Interviewer: A phenylalanine sits on a strand of the target, a NadR/Ttd14 AAA domain-containing protein from Capnocytophaga.

The target sequence is: MEKTLAQRESDLKRIVFIGPECTGKTTLSRILAERYQTVWVEEYMRTYLQHKWDTQHLTCTPDDLLPIARGQIALENKRIEQANKVLFCDTCLLELMIYSYLYYGYCDPLIEHAALAHHYDAIFLTYIDVPWQADDLRDKPYERESVFTFFQKQLDDRV

The starting minibinder is: QPKKKRKRVLAELTVYSDEGEIEKRIRVIVVWAPKITEKEVRKLLKESSNFEDFLDNLLKRLER

Predicted structure:
Amino acid sequence: MEKTLAQRESDLKRIVFIGPECTGKTTLSRILAERYQTVWVEEYMRTYLQHKWDTQHLTCTPDDLLPIARGQIALENKRIEQANKVLFCDTCLLELMIYSYLYYGYCDPLIEHAALAHHYDAIFLTYIDVPWQADDLRDKPYERESVFTFFQKQLDDRV
Amino acid sequence: QPKKKRKRVLAELTVYSDEGEIEKRIRVIVVWAPKITEKEVRKLLKESSNFEDFLDNLLKRLER
């Protein structure tokens, strides 16, 4: 495993939320960190890609994923030193691996190796199921369901 | 050594707005909890009133 992708050793508990975008991972991570008087790990990919868009007007490419993975683990390693008994993580490299397969059809072996080697005391897969309201111009909820099913399949096959 | 098999336990969390209406439902699946069996997770789910209660019970169990 590449050193910049290695988790810092800790006796603290690591709880991680993974899942499709807009499924409540960030809300859960933040609220639970407040509840347990500890800290949480933000999703670095959002910060990285927002900066890339703001400065270059470019979107994500496969070459961005390894820098994102390194930044995500650096942030997790910083937060575990600040945590009190438990750390809540908004994503991990398993999600980045699944993202890579979903949008690019492959994943960098460095990312996949680290994603499968990392330790978490519990991994939760999330999905938001909002109450249905009929609307002729509304986005179709089945797209979120198919992404969720892809997450489930990747986790079944690889983890 | 055989491939490690993971058991999933489904849980559902309902989040309410400040006005008391259902804002969203979050489906939560335990993908990996290596120090606790599926039977124990299912027991904790049955004993818990909501996801926060479940997480309290899970964290206490993981401390042992």
């Amino acid at each position: 495993m590449e050193k910049t992708l290695a988790q810092r050793e800790s006796d603290l508990k690591r709880i991680v939320f993974i899942g499709p975008e807009c499924t409540g991972k960030t809300t859960l991570s933040r609220i639970l960190a407040e509840r347990y008087q500890t800290v949480w790990v933000e999703e670095y990919m959002r910060t990285y890609l927002q900066h890339k868009w703001d400065t270059q007007h470019l979107t994500c490419t496969p070459d961005d994923l390894l820098p994102i993975a390194r930044g995500q683990i650096a942030l997790e390693n910083k937060r575990i030193e600040q945590a009190n008994k438990v750390l809540f993580c908004d994503t991990c490299l398993l999600e980045l691996m699944i993202y890579s397969y979903l949008y690019y059809g492959y994943c960098d072996p460095l990312i996949e190796h680290a994603a499968l080697a990392h330790h978490y005391d519990a991994i939760f897969l999330t999905y938001i199921d909002v109450p249905w309201q009929a609307d002729d111009l509304r986005d179709k909820p089945y797209e979120r369901e198919s992404v969720f099913t892809f997450f489930q399949k990747q986790l079944d096959d690889r983890v | 050594q055989p491939k490690k098999k993971r058991k999933r336990v489904l849980a559902e969390l309902t989040v309410y707005s400040d006005e008391g209406e259902i804002e969203k439902r979050i489906r939560v699946i335990v993908v990996w909890a290596p120090k606790i069996t599926e039977k124990e997770v299912r027991k904790l789910l049955k004993e818990s009133s909501n996801f926060e209660d479940f997480l309290d019970n899970l964290l206490k169990r993981l401390e042992r």

How do they meet?

Designer: The binder's second strand pairs with the target strand carrying that residue, Phe124, while its second helix covers a neighboring hydrophobic patch. All the structures and effects here are computed predictions, judged at the interface, not measurements.

Interviewer: Take tyrosine in place of the binder's Arg8, which forms a salt bridge with target Asp156.

Designer: Predicted stability hardly moves. Tyrosine hydrogen-bonds to Asp156 and the target's Gln152 backbone, perhaps compensating for the lost charge pair. The starting design remains the running best.

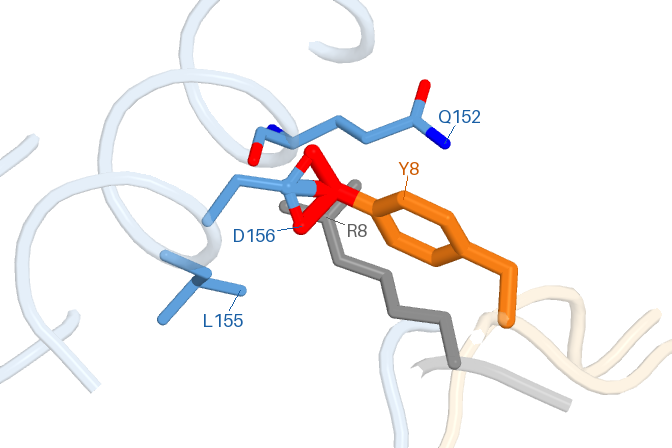
Tyrosine in place of Arg8 near Gln152 and Asp156, with the old side chain gray, the new orange and target residues blue. Here and below, any dashes link polar atoms that lie close in one sampled model; the text goes by what most predictions agree on, which may be fewer bonds.

Interviewer: What about asparagine in place of Ala33, which grazes target Asp121, and alanine in place of Glu52, which rests against target Arg35?

Designer: The pair is expected to make little difference and isn't kept. Both contacts persist, suggesting that position 52 can do without its charge.

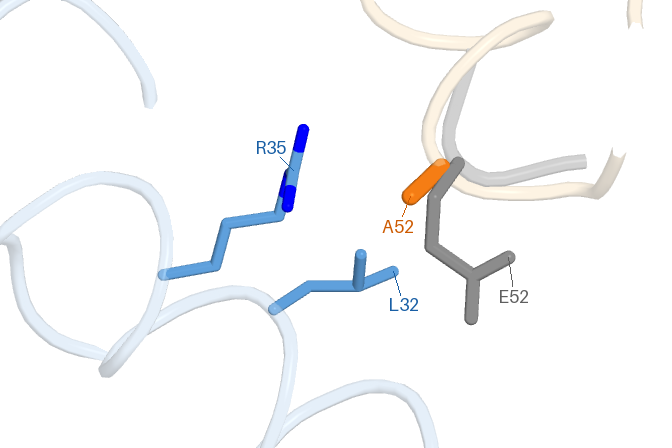
Alanine in place of Glu52, beside target Leu32 and Arg35.

Interviewer: On that helix, Leu55 touches target Leu32, Tyr36 and Phe88, and Leu59 touches target Ile15 and Tyr36. Suppose isoleucine replaces Leu55 and glutamate replaces Leu59?

Designer: That is predicted to destabilize the complex. Isoleucine keeps its partners and adds Phe124, but glutamate loses Ile15. A charge on this greasy patch may be the cost, though neither mutation is isolated.

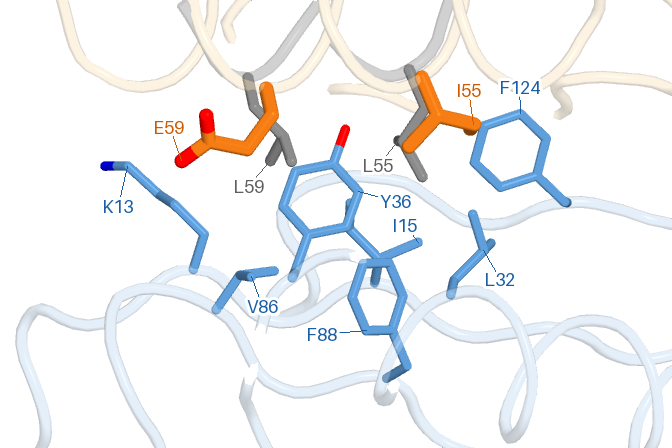
Isoleucine and glutamate in place of Leu55 and Leu59, with target Ile15, Tyr36 and Phe88.

Interviewer: Consider leucine in place of Ala33, tryptophan for Phe51, leucine for Phe54 and histidine for Leu62. Both phenylalanines meet target Phe124, and Leu62 meets target Lys13.

Designer: Together they are expected to hurt. No reliable arrangement emerges, so I can't describe new contacts. Reshaping the aromatic cluster could be responsible, but that is a guess.

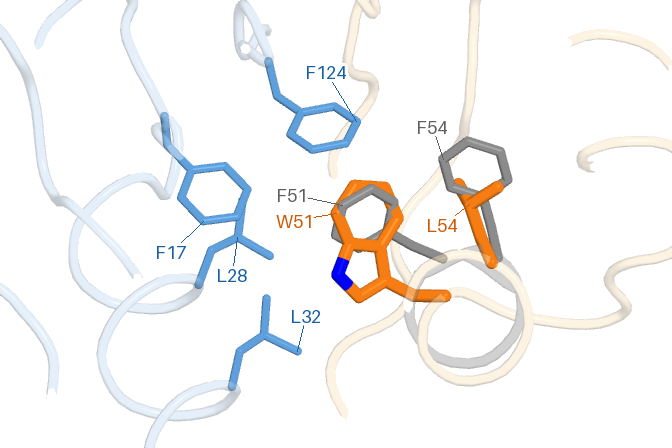
Tryptophan and leucine in place of Phe51 and Phe54, near target Phe17, Leu28 and Phe124.

Interviewer: Another mutant has glutamine in place of Arg6, valine for Ile26, methionine for Pro34 and alanine for Phe51. On the target, Arg6 touches Val159; Ile26, Leu28 and Thr126; Pro34, Asp121; and Phe51, Phe17, Leu28 and Phe124.

Designer: The predicted effect is destabilizing. Methionine reaches target His119, but valine loses Thr126, and positions 6 and 51 lose steady contact. Removing the ring from its hydrophobic seat plausibly contributes.

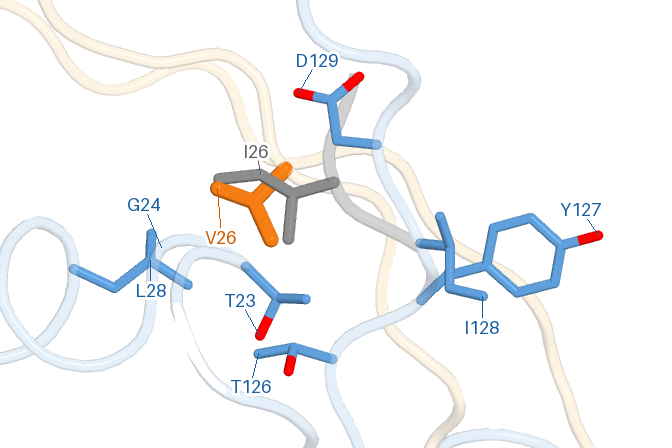
Valine in place of Ile26, near target Leu28 and Thr126.

Interviewer: And valine alone in place of Leu55, against target Leu32, Tyr36 and Phe88?

Designer: It is expected neither to help nor to hurt. Valine reaches the same residues, so a smaller hydrophobic group seems tolerable. The running best is still the start.

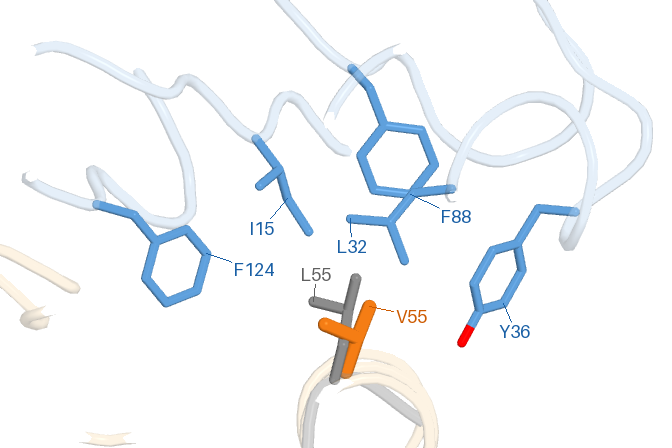
Valine in place of Leu55, facing target Leu32, Tyr36 and Phe88.

Interviewer: Now serine in place of Asp18, which has no steady partner, and valine in place of Arg27, which pairs with target Tyr127 and forms a salt bridge with target Asp129.

Designer: This is predicted to stabilize the complex and becomes the running best. The salt bridge goes, the Tyr127 contacts stay, and serine finds no partner. Valine's preference for strands may steady the pairing, though the contacts don't explain the gain.

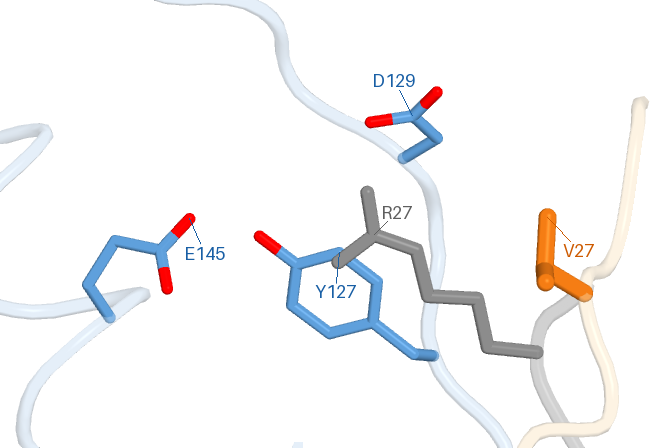
Valine in place of Arg27, beside target Tyr127 and Asp129.

Interviewer: The binder's Trp32 now pairs with target Ile123 and touches target Leu125 and Leu155. What does tyrosine do there?

Designer: The prediction is essentially level, so tryptophan stays. Tyrosine holds Ile123 and trades the leucines for target Val159. Either ring seems acceptable.

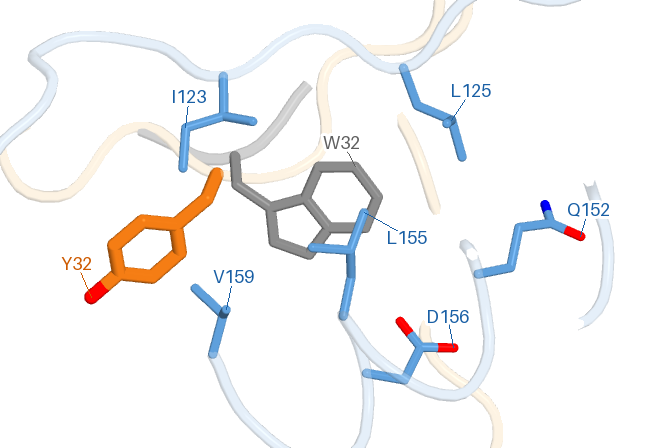
Tyrosine in place of Trp32, near target Ile123, Leu155 and Val159.

Interviewer: How about glutamine in place of Glu52, next to target Arg35?

Designer: No real change is expected, and it isn't adopted. Glutamine also leans on Arg35, again suggesting the charge is dispensable.

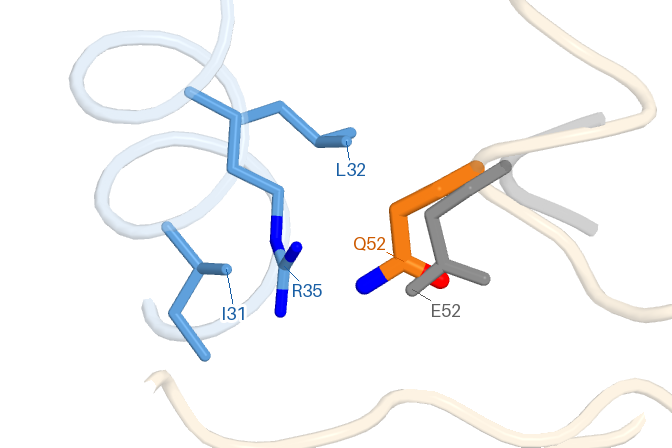
Glutamine in place of Glu52, beside target Arg35.

Interviewer: And glutamate in place of Asp56, which has a salt bridge to target Arg35 and hydrogen bonds to target Tyr36?

Designer: Predicted stability is about the same, so aspartate remains. The longer side chain loses the bridge but still bonds to Tyr36. That bridge may contribute little.

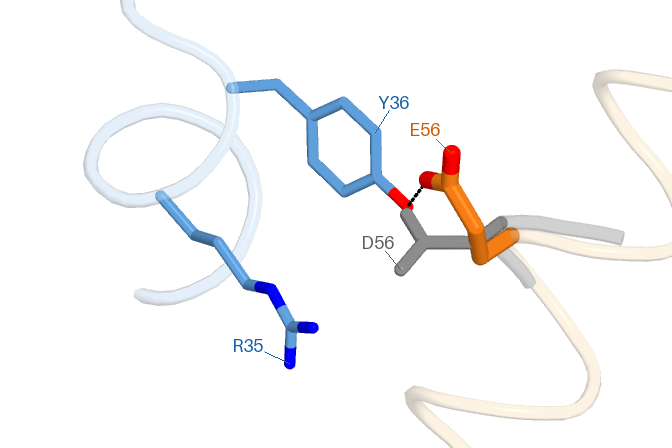
Glutamate in place of Asp56, with target Arg35 and Tyr36.

Interviewer: Take threonine in place of Ile26, which touches target Gly24, Leu28 and Thr126, with isoleucine in place of Val28, which touches target Phe124.

Designer: The expected effect is neutral, and neither is kept. Threonine pairs with the target's Asp129 backbone and isoleucine meets target Tyr127. The strand appears to shift, exchanging comparable contacts.

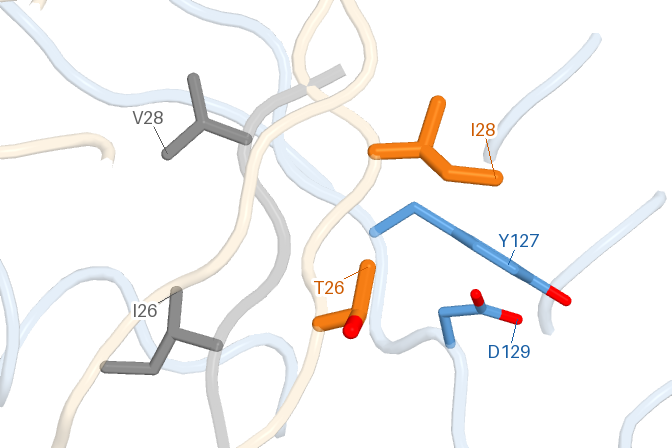
Threonine and isoleucine in place of Ile26 and Val28, near target Tyr127 and Asp129, with the old binder overlaid on the new pose.

Interviewer: What of methionine in place of Leu55, currently against target Leu32, Tyr36, Phe88 and Phe124?

Designer: It is expected to help, giving a new running best. The partners are unchanged, so the reason is uncertain. A flexible, unbranched chain may fit among those rings better than leucine or valine.

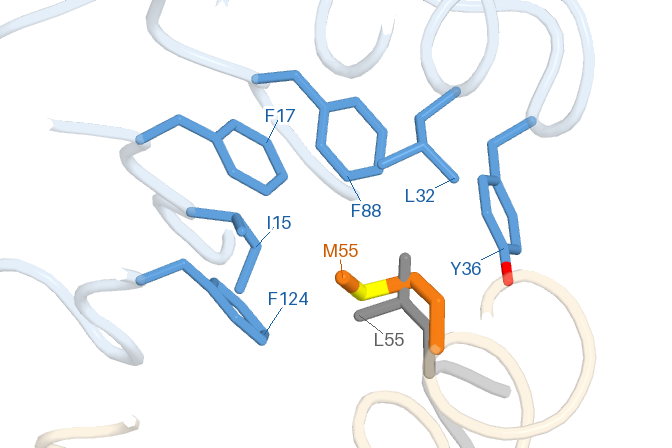
Methionine in place of Leu55, among target Leu32, Tyr36, Phe88 and Phe124.

Interviewer: Then proline in place of Lys3, leucine for Arg8, aspartate for Glu52 and serine for Leu59. On the target, Lys3 brushes Arg158, Arg8 brushes Gln152 and Asp156, Glu52 touches Arg35, and Leu59 touches Ile15 and Tyr36.

Designer: That is predicted to destabilize the complex severely, leaving no trustworthy pose. As in the earlier glutamate mutant, position 59 turns polar, which is suggestive but doesn't establish the cause.

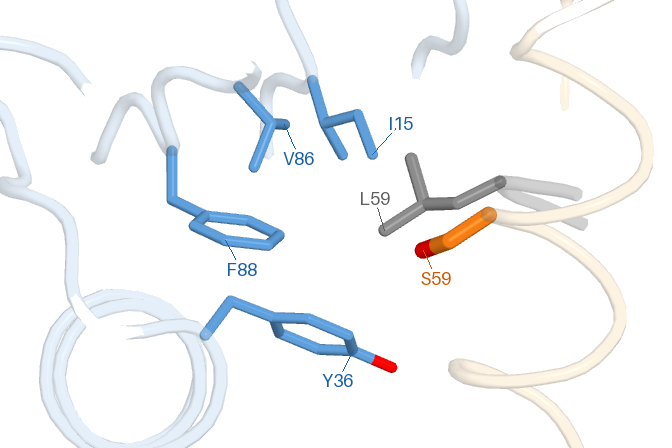
Serine in place of Leu59, near target Ile15 and Tyr36.

Interviewer: Suppose aspartate replaces Glu19, which has no stable contact, and tyrosine replaces Val31, now against target Phe124?

Designer: Little change is predicted, so both are set aside. Aspartate stays unengaged. Tyrosine pairs with target Ile123 and hydrogen-bonds to the target backbone at Leu155 and Asp156, perhaps only offsetting the lost Phe124 contact.

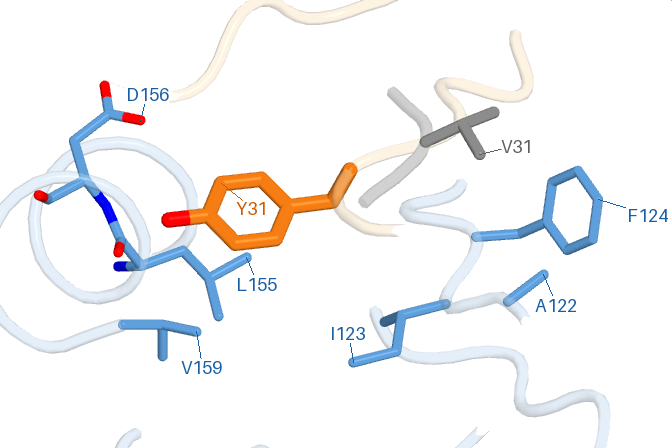
Tyrosine in place of Val31, near target Ile123, Leu155 and Asp156.

Interviewer: What about tyrosine in place of both Arg6 and Val31, phenylalanine for Lys24 and proline for Ala33? Arg6 skims target Val159, Val31 touches target Phe124, Lys24 target Ile128, and Ala33 target Ala122.

Designer: This is expected to help greatly and becomes the running best. Tyr6 bonds to the target's Tyr120 backbone and lies against Ile123 and Val159. Tyr31 meets target Ile123 and Leu155 and bonds to Asp156. Phe24 covers target Gly24 and Thr27, and Pro33 meets Asp121. The rings probably bury more surface at both ends of the strand. Tyr31 brought no gain in the previous mutant, so credit belongs to the combination.

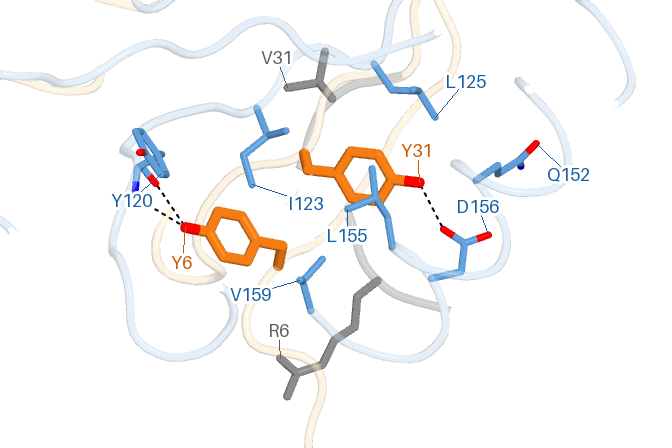
Tyrosines in place of Val31 and Arg6, near target Tyr120, Ile123, Leu155, Asp156 and Val159.

Interviewer: And histidine in place of Arg25, which grazes target Ile128 and Asp129, with glycine in place of Glu52, against target Arg35?

Designer: The pair is predicted to stabilize the complex and is carried forward. Both new residues make only glancing contact. Elsewhere, Ser18 bonds to target Glu34, Glu23 meets target Ile31, and Phe24 reaches target Leu28. The binder may settle differently, though neither mutation can be singled out.

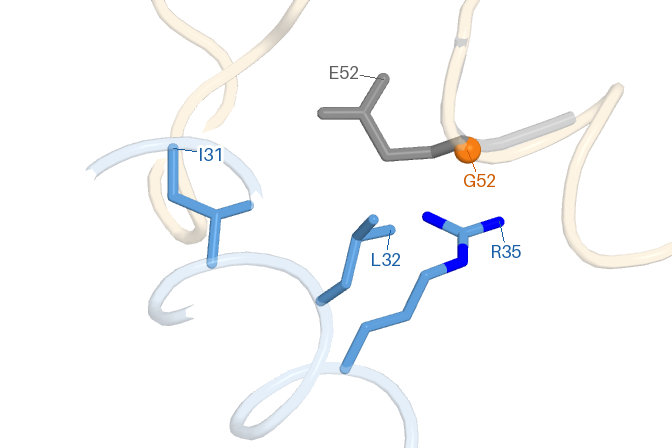
Glycine in place of Glu52, near target Ile31, Leu32 and Arg35.

Interviewer: Which design comes out best overall?

Designer: That one, with a confidently modelled interface predicted to be far more stable than the start's. It carries Tyr6, Ser18, Phe24, His25, Val27, Tyr31, Pro33, Gly52 and Met55.

Its sequence is: QPKKKYKRVLAELTVYSSEGEIEFHIVVIVYWPPKITEKEVRKLLKESSNFGDFMDNLLKRLER

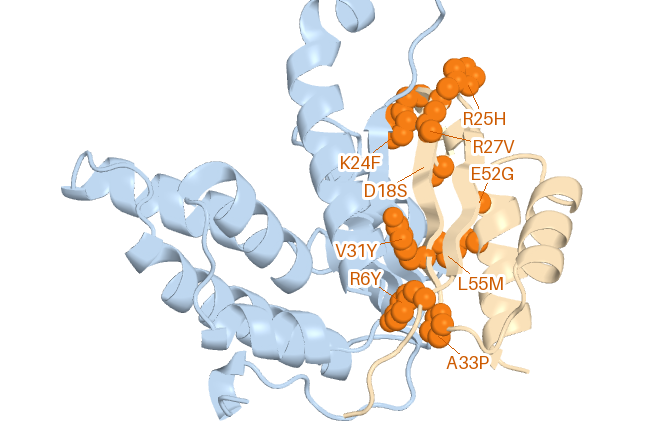
The final complex, with the target pale blue, the binder pale orange and side chains that differ from the start as orange spheres.

Interviewer: So what does this target want from a binder?

Designer: The predictions favor a strand whose backbone, at binder positions 27, 29 and 31, pairs with target Tyr127, Leu125 and Ile123. Its side chains are mostly hydrophobic, and aromatic rings at 6, 24 and 31 flank the pairing as a set.

They also favor a nonpolar helix face over target Phe124 and the patch around Ile15, Leu32, Tyr36 and Phe88: phenylalanine at binder positions 51 and 54, methionine at 55 and leucine at 59. Salt bridges from 8, 27 and 56 look replaceable, and 52 needs no charge. The changes to avoid appear to be polar residues at 59 and replacing Phe51, though both warnings come from mutants with several mutations.